Improving a minibinder against an IrrE N-terminal-like domain

A protein surface that mixes charged, polar and oily groups poses a problem of balance. A binder gains by covering hydrocarbon, but pays for every polar group that it strips of water and leaves without a partner. The target here, an IrrE N-terminal-like domain-containing protein, presented such a surface across its helices and loops. Nothing was made or assayed: all structures and effects on binding were computed.

Target sequence: MMYDYNELRAYVDKWQGILRLKDWDLKLTLVESEWRKTGDVKIDQDDKKAIVLINNHNPKQTNIESVIIHELLHIKLWVMDQMIEELLHCVYGEDEDDPKFSFAYSQFMNLLEQTTEDLAKDYKELGAEDRSVSFSRVQRQADEEAGKKAPDIITD

Starting minibinder: GIDKGEVLFYLKKEIDENQEIELYVYRDKKGDSVIYLYQEFIDEEQEVKIKGEQLDQGIEQVRRIFRHYDLDSEALEEAIKKLRQ

In silico complex, binder last:
């Protein structure tokens, strides 16, 4: 056992908030036996329920917060993921062994996994959004609408 | 099942603890040009064998991957050049 449930649940809760997934019901399951994967997620979009699975026995890597971010990002991208798969079936037909479908789908999955992992690393490195910085982009716009002028002098 | 006749380029690279790439650019035993690409991610693995009509697009996919991870592509490009001879 590498982590306890409460430690990993805290990461899930943190990133569920940051990634704006609070309308989802998230279950965390620790895989306590040998498993080929380090993480996974099973998604029910209709009920907005997902099960995050984390390898707590023989994971291939130790940055478990990054793994959790990665799996939660799959939830964020799920509708787009499913829409692309559906479009590929519309274009190439229902035969998943068709070489054109198989190749197009592999290109999509490659880009999806690359992008998801890059975003997970980016979020991990940058941390949670700084609330004071977030408002600065719109504060000038709000001040202009309200009829206020920017300060002419440095007050800090 | 890879039936390799002549391997023109091989790479196995662990990008970080999260991802692994294995790539063959080769001619099979029938002399056909083939790209084999295996990728392992945290929660998924992908294996694809690219040949025939998809070969040009497969070359572009591999080039995109090399650019994305900033991999040295000199040997890859020489192999692609040979593959098309």
């Amino acid at each position: 056992m590498m982590y306890d449930y409460n430690e990993l649940r805290a990461y899930v809760d943190k990133w569920q908030g940051i990634l704006r997934l609070k309308d989802w019901d998230l279950k965390l399951t620790l895989v306590e036996s040998e498993w080929r994967k380090t993480g996974d997620v099973k998604i029910d979009q209709d009920d907005k329920k997902a099960i995050v699975l984390i390898n707590n026995h023989n994971p291939k890597q130790t940055n478990i917060e990054s793994v959790i971010i990665h799996e939660l990002l799959h939830i964020k991208l799920w509708v787009m993921d499913q829409m692309i798969e559906e479009l590929l079936h519309c274009v190439y037909g229902e035969d998943e062994d068709d070489p054109k479908f198989s190749f197009a789908y592999s290109q999509f999955m490659n880009l999806l996994e690359q992008t998801t992992e890059d975003l997970a690393k980016d979020y991990k490195e940058l941390g949670a959004e700084d609330r004071s910085v977030s408002f600065s982009r719109v504060q000038r716009q709000a001040d202009e609408e309200a009829g206020k002028k920017a300060p002419d002098i440095i007050t800090d | 099942g890879i039936d390799k006749g002549e391997v023109l380029f091989y790479l196995k690279k662990e990008i970080d603890e999260n991802q692994e790439i294995e790539l063959y650019v080769y001619r099979d035993k029938k002399g056909d040009s083939v790209i084999y690409l295996y990728q392992e991610f945290i929660d998924e693995e992908q294996e694809v064998k690219i040949k025939g009509e998809q070969l040009d697009q497969g070359i572009e996919q591999v080039r995109r991957i090399f650019r994305h991870y900033d991999l040295d592509s000199e040997a890859l490009e020489e192999a692609i050049k040979k593959l098309r001879q």

Each round mutated the incumbent, the best binder so far, and was judged against it. Residues belong to the binder unless marked as the target's.

Round 1. Q54L was predicted to be helpful. In the binder's first helix, glutamine had rested on target F103 alone, whereas leucine reached target P99 as well. Both offer hydrocarbon rings, which probably suited leucine better than a polar amide. This variant became the incumbent.

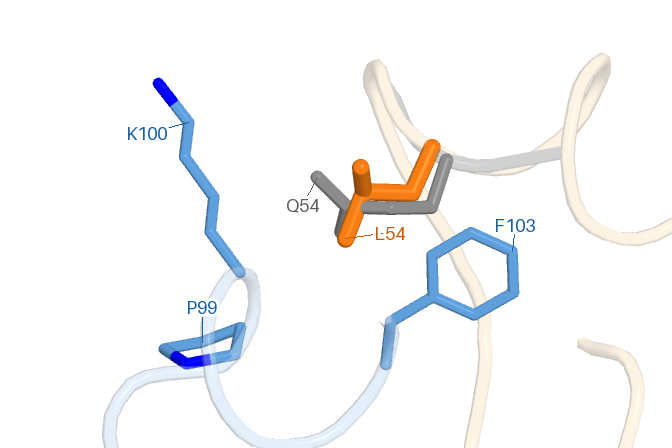
Q54L near target P99, K100 and F103, with the old side chain gray, the new one orange and target residues blue. Each close-up shows one of several predicted models, with close polar atoms joined by dashes; some don't hold up in repeat predictions, and the text doesn't count them.

Round 2. E17N+I42D+I50V came out far behind in the prediction. Loop residue I42 had lain against target V67 and H70 while its backbone paired with target T38 and G39. Aspartate held only T38, and the neighboring D43 lost its hydrogen bond to target H70. N17 traded target Q61 for the backbone of target K60, and V50 stayed on target F103. Putting a charge in place of an oily anchor was the likeliest fault, though it was not tested alone.

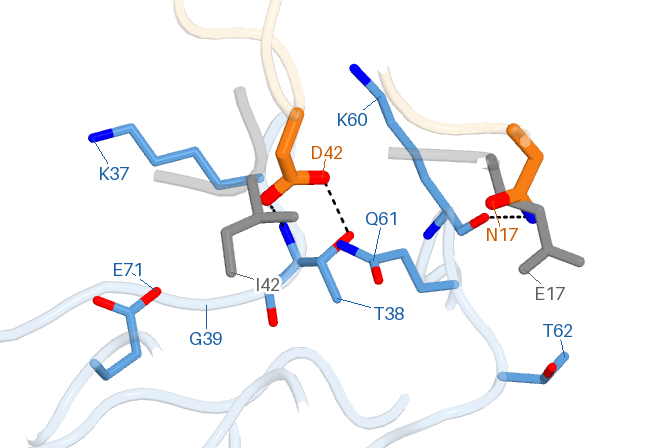
I42D and E17N with target K37, T38, G39, K60, Q61, T62 and E71.

Round 3. E17M+E40Q+F41K was predicted to be very harmful. In the incumbent, E17 touched target Q61, while on the third strand E40 formed a salt bridge with target K60 and F41 leaned on target E113. The variant could not be placed reliably on the target, so its contacts offered no explanation.

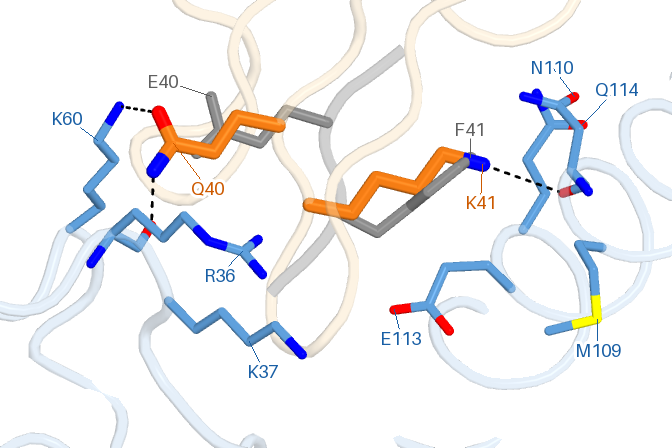
F41K and E40Q amid target residues including K60, M109, N110 and E113.

Round 4. I42Y+G58R+R64E also fell far behind in the prediction, and its position on the target was uncertain. It put a large ring where I42 had met target V67 and H70, and a long cation where G58 had grazed target F103. It also reversed the charge of R64, which had hydrogen-bonded to target N110 and touched target L111. Crowding or the lost bond might have been responsible.

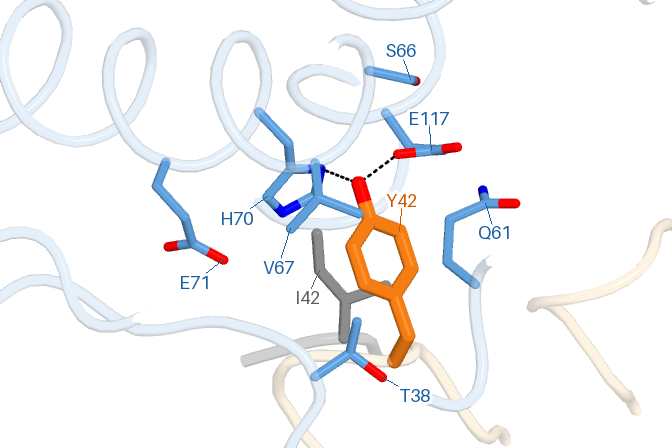
I42Y among target residues including T38, V67, H70 and E71.

Round 5. Q46F was predicted to be harmful. On the fourth strand, glutamine had lain against target Y105 and M109, but phenylalanine retained only M109. Even beside these hydrophobic neighbors, a rigid ring seemed to fit less well than a slimmer polar side chain.

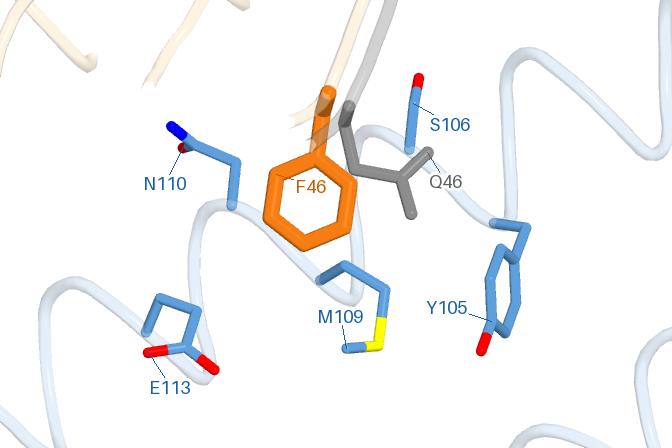
Q46F beside target Y105, S106, M109, N110 and E113.

Round 6. E17L+I50W+L54V came out behind in the prediction. L17 still met target Q61 and W50 still met target F103, but V54 had no lasting contact where leucine had covered target P99 and F103. The salt bridge from E53 to target K100 vanished too, as did the contact of V48 with target S106. Valine may have been too short, although the bulky tryptophan could also have disturbed this patch.

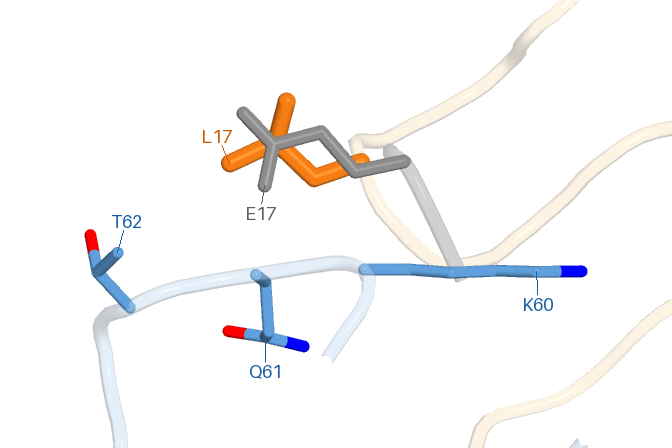
E17L near target K60, Q61 and T62.

Round 7. E40Q+Q46N+L54M was predicted to be harmless but no improvement, so the incumbent stayed. Q40 replaced the salt bridge to target K60 with a hydrogen bond. N46 left target Y105, kept target M109 and hydrogen-bonded to target S106. M54 covered target P99, K100 and F103. Each mutation preserved much of the original chemistry, which may explain the tie.

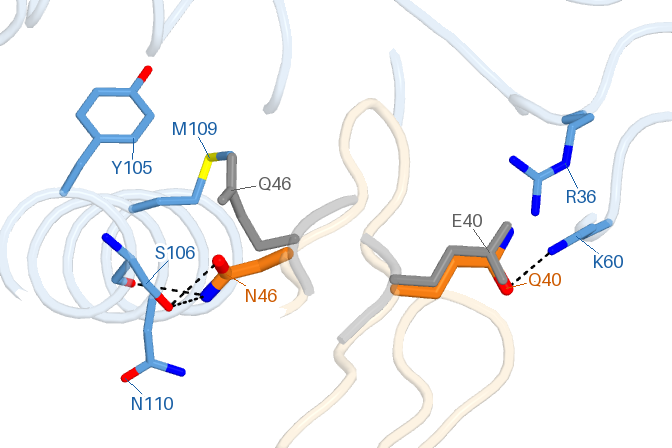
Q46N and E40Q with target residues including K60, Y105, S106 and M109.

Round 8. With H68Y, the prediction stayed essentially level, and the mutation was not kept. Like histidine, tyrosine at this helical position rested on target Q114 and hydrogen-bonded to target D118. Either polar ring apparently served.

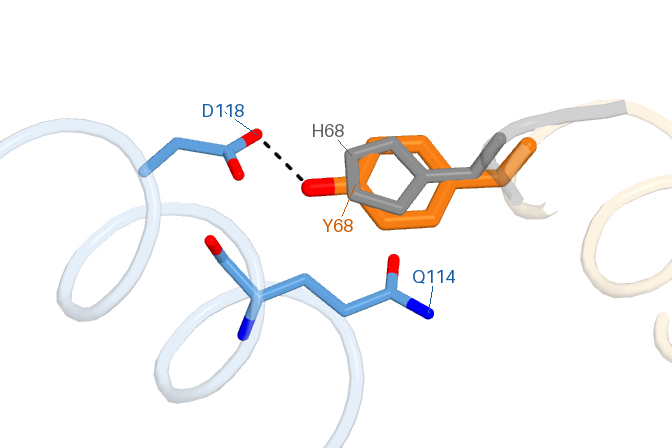
H68Y beside target Q114 and D118.

Round 9. F41Y+D43S+E45H was predicted to be harmful. Y41 stayed against target E113, and H45 formed a hydrogen bond to target R36 in place of a salt bridge. The largest change was in the loop, where D43 had hydrogen-bonded to target H70 and H74. Serine lost both bonds, touching target D40 instead. It also removed a negative charge from beside target E71 and E113, but any relief seemed insufficient to cover the combined losses.

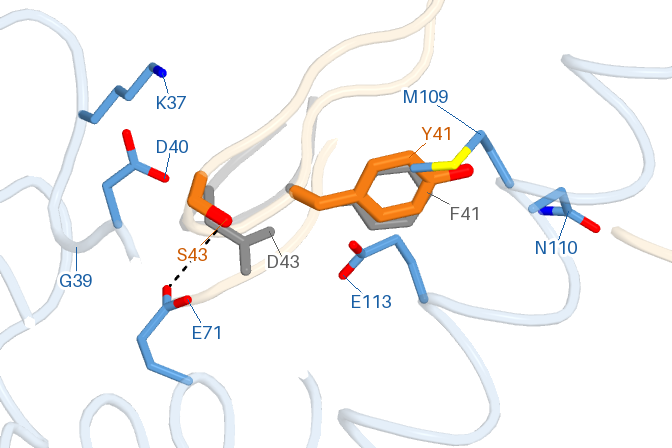
D43S and F41Y with target residues including K37, D40, E71 and E113.

Round 10. D16L+E53F+Y69F landed far behind in the prediction, with no dependable placement on the target. D16, on the first strand, had paired with target K121 despite the nearby negative charge of target E117. Loop residue E53 had paired with target K100, and Y69 had touched target Q114. Giving up the salt bridges for oily side chains was a plausible cause, but no mutation could be singled out.

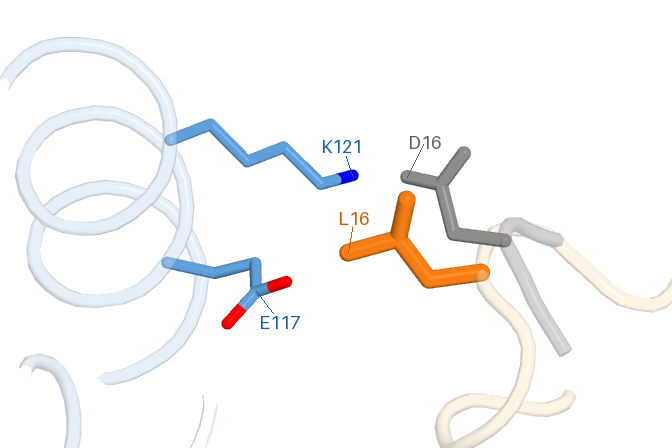
D16L near target E117 and K121, with the variant laid onto the earlier design's pose.

Round 11. E17D made no real difference to the prediction and was set aside. The shorter side chain kept both the negative charge and the contact with target Q61.

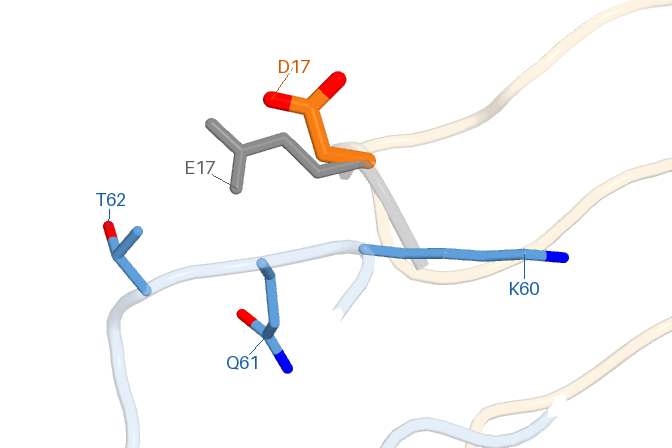
E17D near target K60, Q61 and T62.

Round 12. E44F came out ahead in the prediction and gave a new incumbent. Both side chains, on the fourth strand, lay against target M109 and E113. Phenylalanine probably made a better partner for the methionine, and it removed an acid from beside another acid. Nearby, Q46 moved from target M109 to target S106, hydrogen-bonding to its backbone.

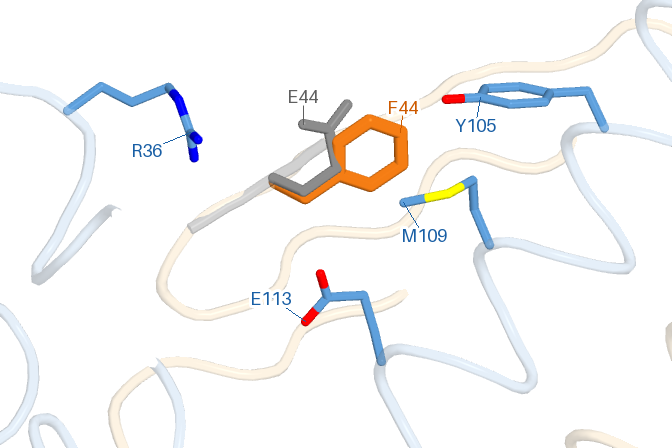
E44F with target R36, Y105, M109 and E113.

Round 13. L54F was predicted to be very harmful. Phenylalanine touched target P99, K100 and F103, just as leucine did in this incumbent, but E53 lost its salt bridge to target K100. The contacts only partly explained so large a drop. Taken with the leucine, valine and methionine variants, it suggested that this position needed reach and flexibility without the bulk of a ring.

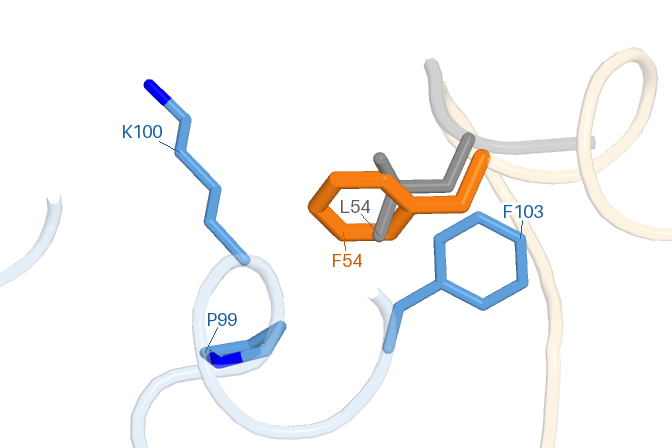
L54F against target P99, K100 and F103.

Round 14. E17D+Q61H+H68Y was predicted to be helpful, and all three were carried forward. In the first helix, H61 kept glutamine's contacts with target F103 and Q107 and added target N110. Y68 hydrogen-bonded to target D118 and the backbone of target Q114, while Y69 slipped off Q114. D17 stayed on target Q61 but lost a hydrogen bond to the backbone of target T62. Since E17D and H68Y had each been neutral on an earlier incumbent, Q61H was a likely contributor, though the gain may have needed the combination.

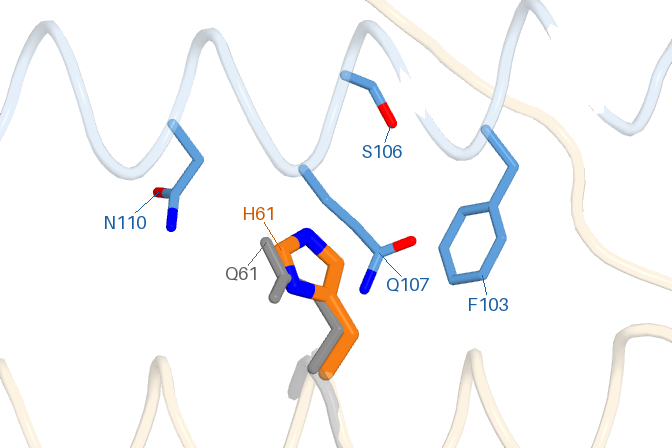
Q61H with target F103, S106, Q107 and N110.

Round 15. V48M came out far behind in the prediction. Methionine on the fourth strand met target F103 and S106, as valine had. However, L54 and H61 both lost target F103, and I65 lost target N110. The longer side chain may have acted as a wedge, lifting the binder's helix off the target.

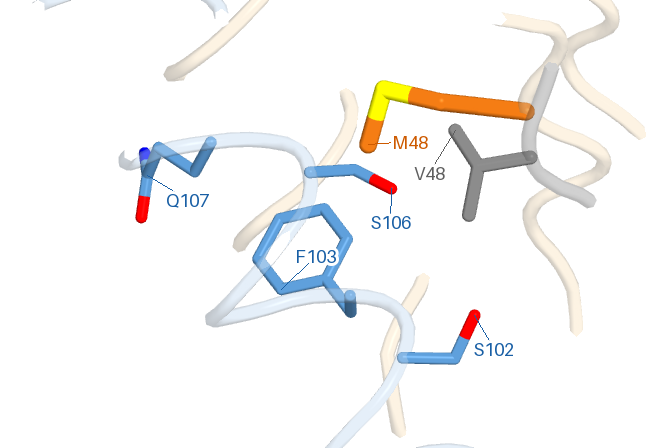
V48M near target S102, F103, S106 and Q107.

Round 16. D70E was predicted to be harmless, with no gain to justify keeping it. Neither acid made a persistent contact with the target from this loop.

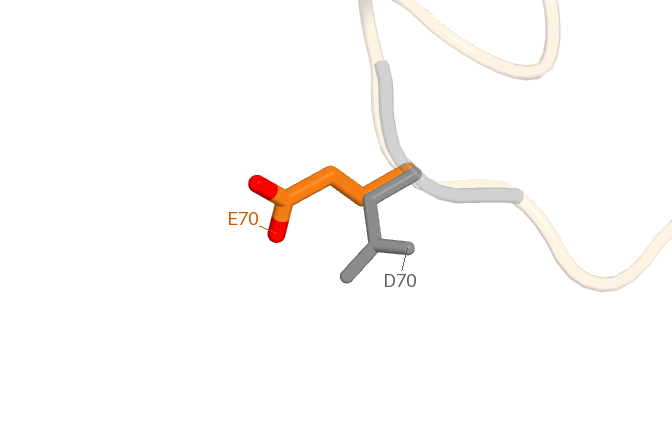
D70E, with no target residue close enough to be drawn.

Round 17. E45Q finished about even in the prediction, and the incumbent stood. Glutamate had formed a salt bridge with target R36, whereas glutamine only brushed target R36 and K37, and V48 lost target F103. These losses cost little, perhaps because water competed well for the charged pair.

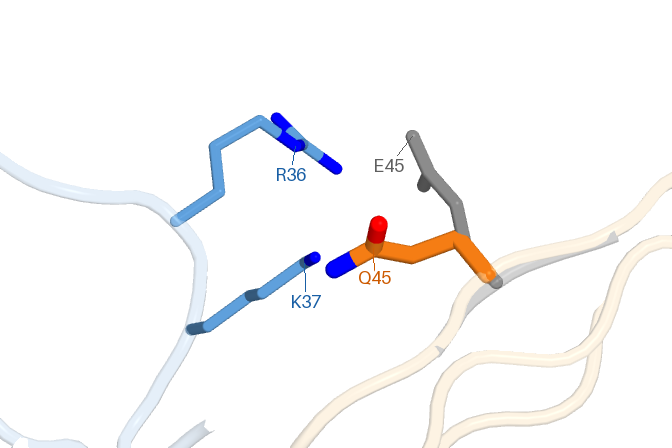
E45Q beside target R36 and K37.

The best design was the round 14 incumbent, carrying E17D+E44F+Q54L+Q61H+H68Y. It came out far ahead of the start in the prediction, with a confidently modelled interface.

Final minibinder: GIDKGEVLFYLKKEIDDNQEIELYVYRDKKGDSVIYLYQEFIDFEQEVKIKGELLDQGIEHVRRIFRYYDLDSEALEEAIKKLRQ

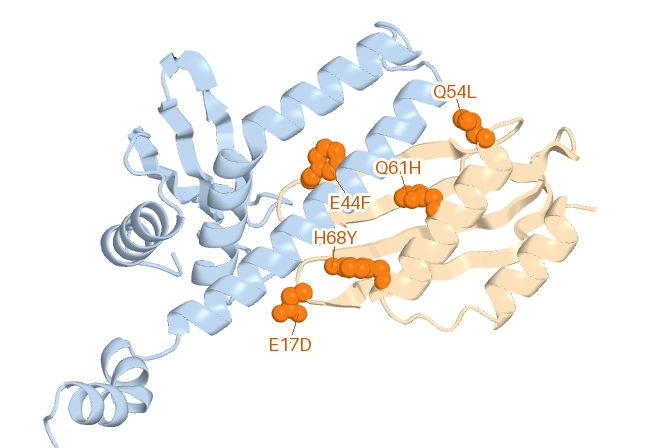
The final complex, with the target pale blue, the binder pale orange and side chains that differ from the start as orange spheres.

The predictions favored closely fitted hydrophobic side chains: leucine at binder position 54 over target P99 and F103, a compact valine at 48, and phenylalanine at 44 against target M109 and E113. They preferred an amide at 46 and supported polar rings at 61 and 68, facing target N110 and D118 respectively. On the weaker evidence of combined mutations, they favored keeping I42 against target V67 and H70, D43 bonded to target H70 and H74, and the acids at 16 and 53 paired with target K121 and K100. The salt bridges from positions 40 and 45 appeared more dispensable. The clearest thing to avoid was extra bulk at 46, 48 or 54, where a larger side chain could still touch the target yet weaken predicted binding.